# Mutations in a minibinder against xanthine dehydrogenase

The target was xanthine dehydrogenase from Pseudomonadota, possibly a single domain of it.

Target sequence: MSVLSALAQKPSRVTCEALVVDVKGSAPTAIGRSLALRGDDALLGTVGGGQMEYSVLNHLRGNDNWPARLEFVLGTKEDQCCGGRVAIALIDVPPFFSGLYDAGAARVYQVDERGFLHLIAGITQHGQRRGDSVAWNLLENIYHPGFSEDGAYFFLPSVQQQSVWVFGAGHVGRAFAKLAVGLDFQITVFDDRSDWAVPEAFPEEITLKKNCTPESFRELPHSDIVLIMTYSHAQDYALLEHFLNQPLTYLGVIASQSKCARFQHQLIRSGHQIPECLHMPMGLPGMGKKPSEIAVSILAELLQLRQKGAIPCQF

Starting minibinder, 68 residues: MAERLRRALERLERLVARSEGKSEEIREMAEAWRDYFRRLIRRYGSIEELPIMGSILEALEEFLRAAE

Computed backbone of the complex, before any changes:
């Protein structure tokens, strides 16, 4: 919880907001970034900083400047042929919805005939639903900010920690856990070797489990991301076969090309279909062989898939 | 919608006018609602046909029931 979130529990309400709704080219921001203004002139969030944010803030502070749409062309001294373009919606916030500006809350906006956005619903970080029930029901299956296909809505989902199960507490698993904390992943590491699954080797946020059997993880909440990197090829294959047909967004196996070929051949001979979520070898190619370099390649692949919206297609 | 909106706005104006004796939170929220609708009317002229009005009016009515 930020200091501003703690102070804002009951002092004054959010009155207006600037929301990034489109980004093209090179820009220091992303769709869904939000800057909100409270009645006591406190600021919540950012739309990217710099001269653009100063201009946005001046518009928010002007009476009758919202709802509106602003467009910025970011000519840079970096000598780029085409500067970035950012579209920002200015939004008048109904008093009832001021509580949706706490960290982790999700919001739904409706687009009117002039193209302006109106906040109509949301879900607090604690699951409390506000506003139009059809709208916040739609939000529950949205994982990335953006317009609906028909353009009638803009969705701003909450940032949630994605569950990740890592099978293997070796050097790569340790490096991955250290790098992934703070990137909105909730990480559980499994390893049946007691001298490797030690808390001292991991950040405090990591959950450690000393058993890699289906019984040990059947009682845990479901995970959409599974990374297989144990010390044993036989154990890796057993885990792969166990998870192969489960509803995962990512199933990854650390493997050489020869291991990939053997595992794929064995899966096909056993009558398995290869799901699209299987990444074997996992991680982006060409990033080095040190444990931390391998961990970066895996994390980069996960972040790329997050940016492509691979999860929302489950509607 | 036009009649429902008119009644709700009349209730809101009465609440603002008679906010003496109400908690500071109720008074501030009622004034914020009034100011919100004034801005919306200024921006659009006529608001009863805006697609969002059903959702916003339901929220206002919920506040009014709690504040009375």

All structures and the effect of every mutation were inferred from computational predictions, not measured.

1. Leu50→Ile changed a residue in the binder loop between helices 2 and 3, where the leucine had no lasting contact with the target. The mutation was predicted to strengthen binding, and this mutant replaced the starting design as the best design so far. Ile50 also stayed clear of the target, but the binder shifted in its site. Binder Arg43 now lay against target Trp66, Pro51 met target Asp112, and Met53 took over from Ile52 on target His118. Isoleucine branches closer to the backbone than leucine, so it may have acted indirectly by changing how the loop presented its other residues.

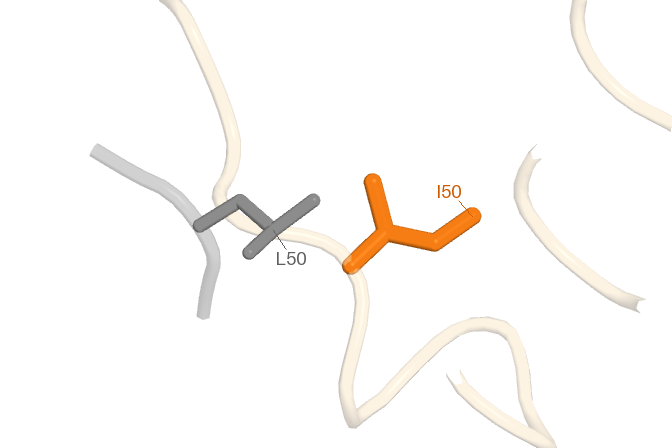
Leu50→Ile, with the earlier binder laid onto the new pose, the old side chain gray and the new one orange; target residues, blue in close-ups, are too distant to appear here. Dashes in these pictures mark polar contacts in a single prediction; a bond that most other predictions lack is treated as absent in the text.

2. Glu28→Trp + Trp33→Ile altered helix 2, where Glu28 had rested against target Lys10 and Trp33 against target Pro95 and Phe96. Predicted binding stayed about the same, and the pair was not kept. Each new side chain touched the same partners as the one it replaced. A smaller hydrophobic residue may be enough to cover the proline and phenylalanine, although opposing effects of the two mutations could have cancelled.

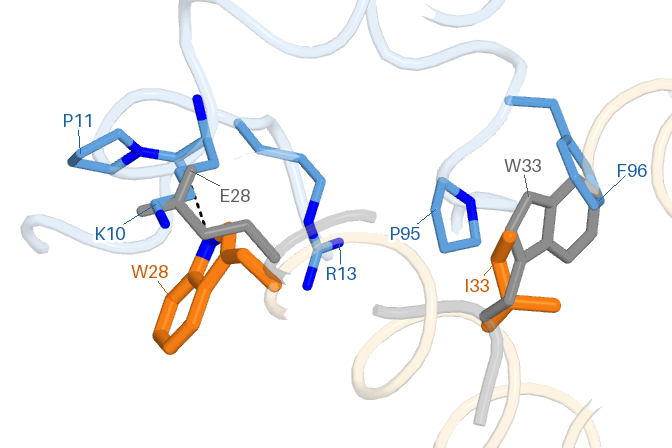
Glu28→Trp + Trp33→Ile, with target Lys10, Pro11, Arg13, Pro95 and Phe96.

3. Tyr44→Ala removed a helix 2 ring that had touched target Pro67, Arg114 and His118 and formed hydrogen bonds with target Asp112 and His118. The mutation made little difference to predicted binding, and Tyr44 was retained. Alanine had no stable contact with the target, and the binder also lost the hydrogen bond from Arg43 to target Pro67 and the contact of Pro51 with target Asp112. However, binder Arg39 gained a hydrogen bond to the backbone of target Thr15, Leu40 reached target Asp92, and Arg42 hydrogen-bonded to target Asn63. These new interactions along the helix probably made up for the losses.

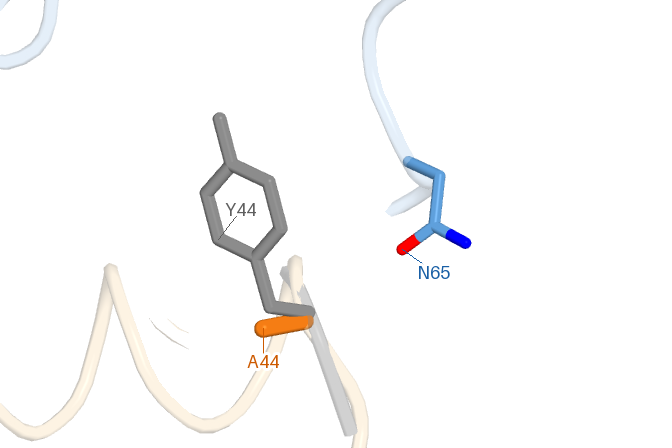
Tyr44→Ala, with the earlier binder laid onto the new pose and target Asn65 drawn.

4. Met29→Gln put a polar side chain of similar length at a helix 2 position that had contacted target Arg13 and Pro95. Binding was predicted to be essentially unchanged, so the best design so far stood. The glutamine only grazed target Arg13, which suggests that the methionine's nonpolar contacts had contributed little.

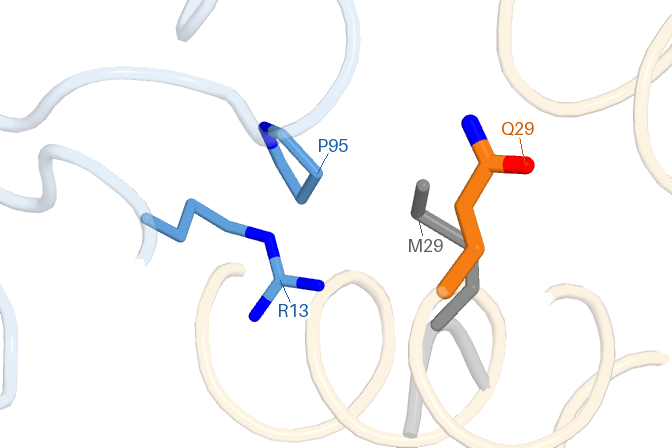
Met29→Gln beside target Arg13 and Pro95.

5. Ile56→Glu replaced a helix 3 residue that had sat against target Pro94. This was predicted to weaken binding greatly, and the mutant was dropped. Glutamate still reached the proline, but binder Arg43 left target Trp66, and binder Tyr44 lost both its contact with target Pro67 and its hydrogen bond to target Asp112. A proline ring offers a carboxylate nothing in exchange for the water it displaces, so the likely cost was placing a charge against a nonpolar surface.

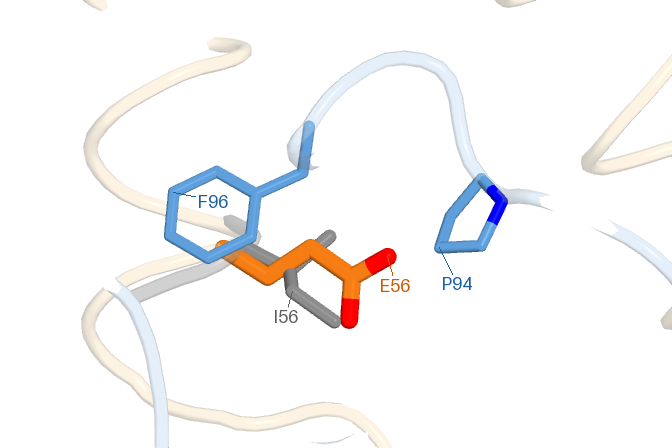
Ile56→Glu near target Pro94 and Phe96, with the earlier binder laid onto the new pose.

6. Gly54→Glu + Ser55→Phe changed the start of helix 3. Gly54 had no regular partner, while Ser55 had hydrogen-bonded to the backbone of target Ile120 and touched target Gly131 and Asp132. The pair was predicted neither to strengthen nor to weaken binding appreciably, and it was not carried forward. Glu54 did not engage the target, and Phe55 lay against target Phe97, Ile120 and Gly131. The ring's hydrophobic contact may have roughly repaid the lost hydrogen bond.

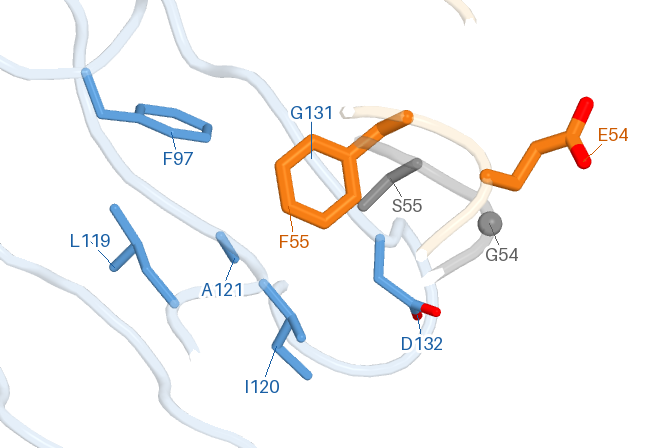
Gly54→Glu + Ser55→Phe, with target residues including Phe97, Ile120, Gly131 and Asp132.

7. Arg43→Met removed the charge from a helix 2 residue that had leaned on target Trp66 and hydrogen-bonded to the backbone of target Pro67. The prediction was weaker binding, and the arginine stayed. Methionine touched both target residues but made no hydrogen bond. Its side chain cannot donate one to a backbone carbonyl, and nonpolar contact alone apparently did not compensate.

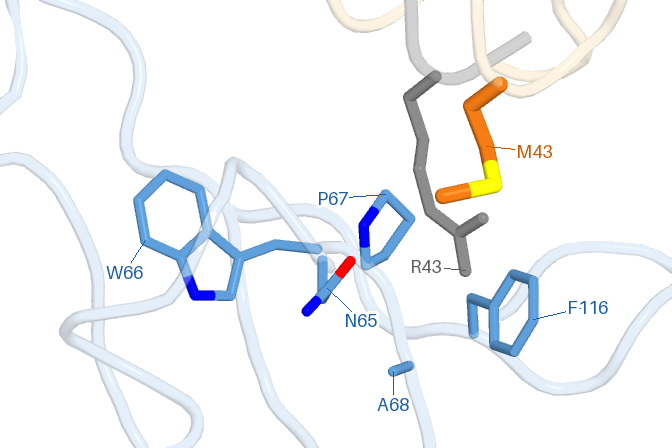
Arg43→Met among target Asn65, Trp66, Pro67, Ala68 and Phe116.

8. Met53→Phe changed a loop residue that had lain across target Gln110, His118 and Ile120. Binding was predicted to strengthen, and the mutant, which also carried Ile50, became the best design so far. Phenylalanine kept the same partners, and binder Tyr44 gained a backbone hydrogen bond to target Arg114. A broad, rigid ring probably covered this patch of the target's strands better than a flexible methionine did.

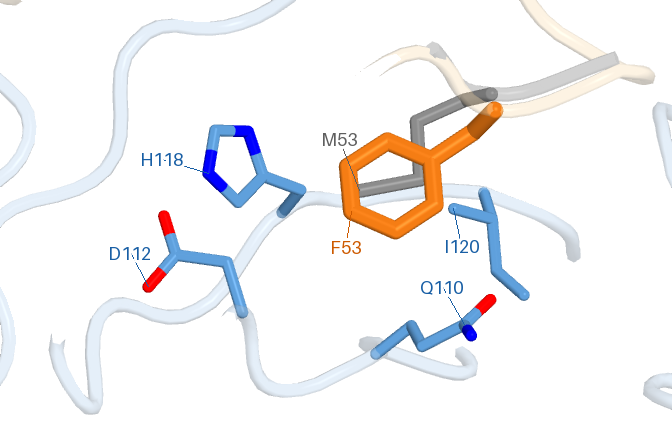
Met53→Phe, with target Gln110, Asp112, His118 and Ile120.

9. Met29→Glu placed an acid where the methionine, in the best design so far, touched only target Arg13. Predicted binding hardly moved, and the mutation was left out. Glu29 formed a salt bridge with that arginine, while binder Ser55 lost its hydrogen bond to target Ile120 and binder Ile56 came away from target Pro94. The salt bridge may have offset those losses, or may simply have been worth little. With glutamine also neutral, position 29 appeared tolerant.

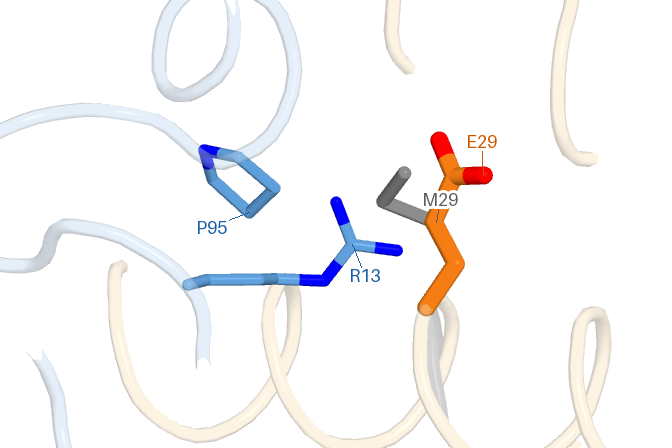
Met29→Glu beside target Arg13 and Pro95.

10. Gly54→Asn added a side chain at the start of helix 3, where glycine had made no lasting target contact. It was predicted to weaken binding sharply and was discarded. Asn54 found no partner either. Binder Tyr44 lost its backbone hydrogen bond to target Arg114, and binder Phe63 gained a contact with target Leu7, changes that do not readily explain so large an effect. Glutamate had been tolerated here alongside Phe55 in mutant 6, so a strict need for glycine could not be inferred.

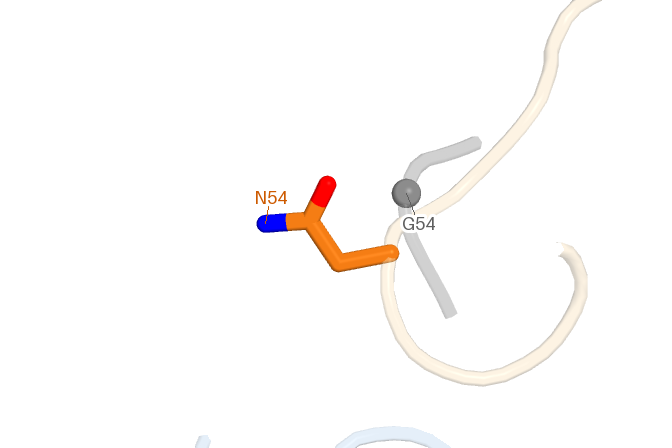
Gly54→Asn, with no target residue near enough to be drawn.

11. Tyr36→Met + Arg39→Lys altered neighbouring turns of helix 2. Tyr36 had spanned target Asp92, Val93, Pro94 and Pro95, and Arg39 had touched target Trp66 and formed a salt bridge with target Asp92. Together the mutations were predicted to weaken binding by a large margin, and neither was kept. Lys39 preserved both of the arginine's interactions and also reached target Asp64, whereas Met36 held only target Asp92 and Pro94. Elsewhere, binder Ile56 left target Pro94 and binder Leu40 met target Pro67. Losing the ring's broad cover of the proline stretch is a plausible cause, but neither mutation was tested alone.

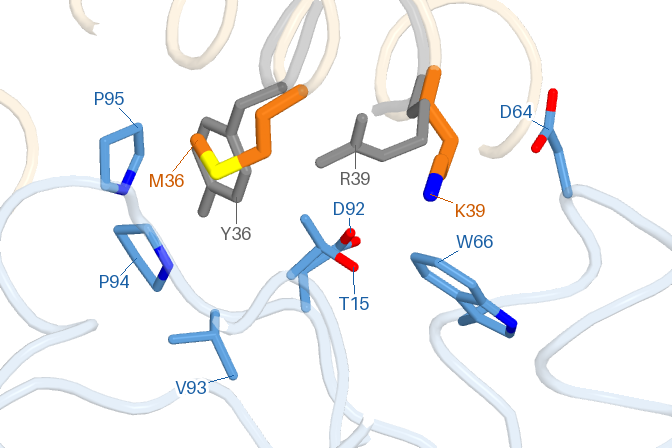
Tyr36→Met + Arg39→Lys, with target Thr15, Asp64, Trp66 and Asp92 through Pro95.

12. Ile47→Phe + Ala59→Ser combined a loop position that had no stable target contact with a helix 3 alanine that had touched target Phe96. The pair was predicted to strengthen binding, and both mutations joined Ile50 and Phe53 in the best design so far. Phe47 remained out of contact, and Ser59 only brushed target Phe96 and Phe97. Binder Tyr44 gained a contact with target Phe116, while Trp33 parted from target Phe96 and Ser55 from target Asp132. These contacts give no clear explanation. A small adjustment of the binder's own shape is possible, and neither mutation could be credited separately.

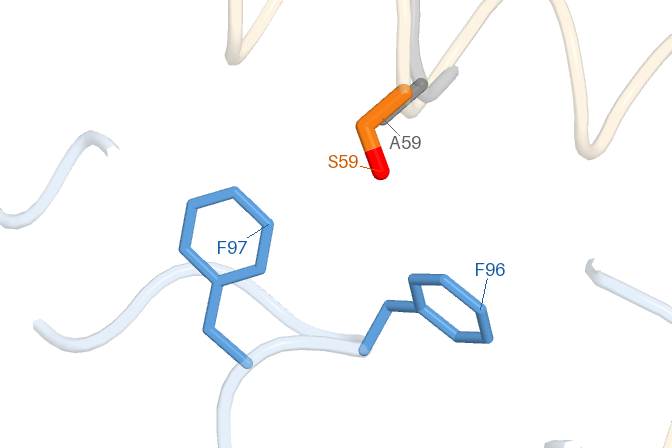
Ala59→Ser, one mutation of the pair, with target Phe96 and Phe97.

13. Glu58→Asp shortened an acidic side chain on helix 3 that had sat close to the like charge of target Asp132. No real change in binding was predicted, and Glu58 remained. The aspartate stayed away from the target, and binder Ser55 regained its contact with target Asp132. Any repulsion between the two acids had probably been mild.

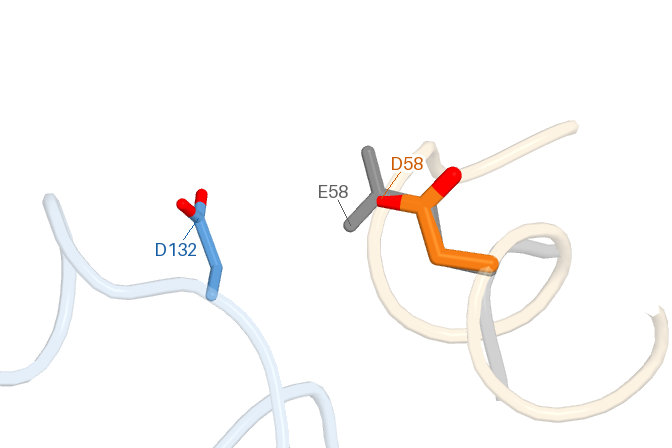
Glu58→Asp near target Asp132.

14. Pro51→Asn replaced a loop proline that had rested on target Asp112 and His118. Binding was predicted to weaken substantially, so the proline was retained. Asparagine made only a glancing contact with target Glu113. Binder Phe53 came off target His118 and Ile120, and Tyr44 left target Phe116. A new salt bridge from binder Glu28 to target Lys10 and a contact from Ser55 to target Asp132 did not make up the difference. Proline restricts the backbone, and it probably held the loop so that Phe53 could reach its patch.

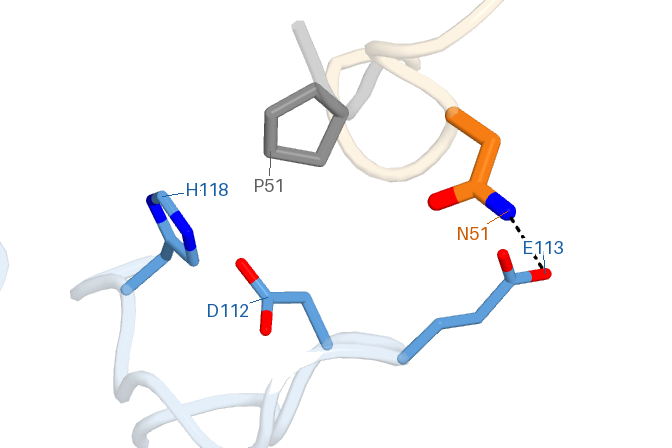
Pro51→Asn, with target Asp112, Glu113 and His118.

15. Ser59→Gly removed a helix 3 side chain that had lightly touched target Phe96 and Phe97. The mutant was predicted to bind about as well as the best design so far and was not adopted. Glycine had no consistent target contact. Binder Trp33 traded target Pro94 for Phe96, Met29 lost target Pro95, and Ser55 regained target Asp132. The serine hydroxyl therefore seemed dispensable and was an unlikely source of the gain in mutant 12.

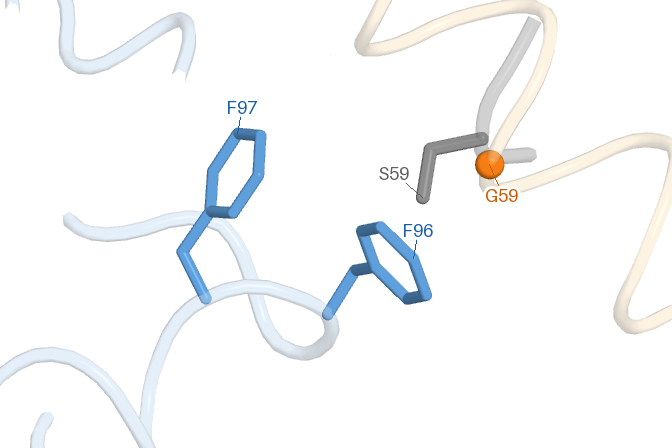
Ser59→Gly beside target Phe96 and Phe97.

16. Phe53→Lys + Glu62→Ala changed the loop ring that had covered target Gln110, His118 and Ile120, along with a helix 3 glutamate that had touched target Val3. Much weaker binding was predicted, and the pair was rejected. Lys53 kept target Gln110 and Ile120 but lost His118, and Ala62 no longer reached the target. Binder Tyr44 lost its contact with target Phe116 and its backbone hydrogen bond to target Arg114, and binder Glu49 lost its salt bridge to that arginine. Binder Trp33 and Ser55 regained target Phe96 and Asp132, respectively. A charged, flexible lysine probably suited the patch poorly, in line with mutant 8, although Glu62→Ala may have shared in the loss.

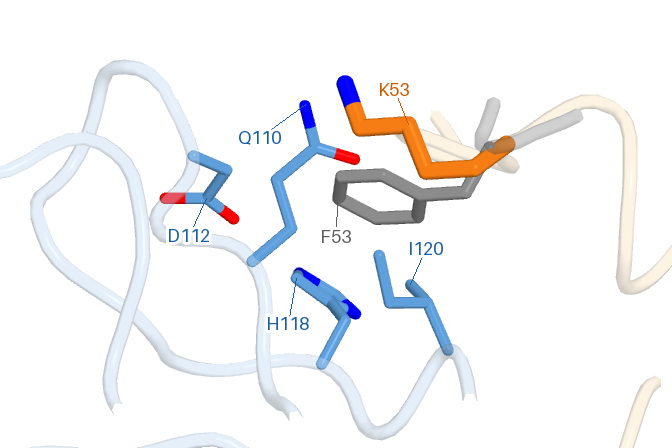
Phe53→Lys, one mutation of the pair, with target Gln110, Asp112, His118 and Ile120.

The best design overall was mutant 12, which carried Ile47→Phe + Leu50→Ile + Met53→Phe + Ala59→Ser. It was predicted to bind far more strongly than the starting design, and its interface was modelled with confidence.

Final sequence: MAERLRRALERLERLVARSEGKSEEIREMAEAWRDYFRRLIRRYGSFEEIPIFGSILESLEEFLRAAE

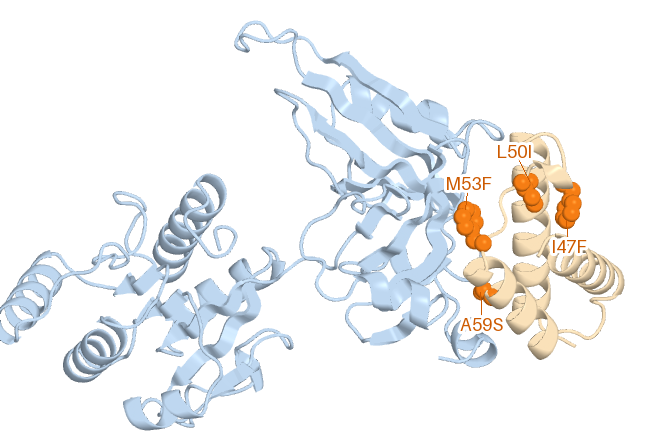
The whole final complex, with the target pale blue, the binder pale orange and the side chains that differ from the start shown as orange spheres.

The predictions favored a binder that covered three parts of this target. On the strand surface formed by target Gln110, Asp112, His118 and Ile120, they favored proline at binder position 51 and an aromatic ring at 53. Along target Asp92 to Pro95, they favored a nonpolar residue at binder position 56, together with Tyr36 over the prolines and Arg39 paired with the aspartate, though those two were only tested jointly. At target Trp66 and Pro67, they favored arginine at binder position 43, which could both lie against the tryptophan and donate a hydrogen bond to the backbone. Residues with little or no target contact also mattered, since Ile50 and the combination of Phe47 with Ser59 each strengthened predicted binding.

The changes to avoid, by these predictions, were an acid at binder position 56, asparagine at 51 or 54, methionine at 43, and the pairs Met36 with Lys39 and Lys53 with Ala62. Binder positions 29, 44, 58 and 59 tolerated the single substitutions tried, as did 28 with 33 and 54 with 55 in pairs. A new salt bridge at position 29 brought no predicted gain, and removing the well-connected Tyr44 brought no clear loss, so contacts alone were an unreliable guide to what a residue was worth.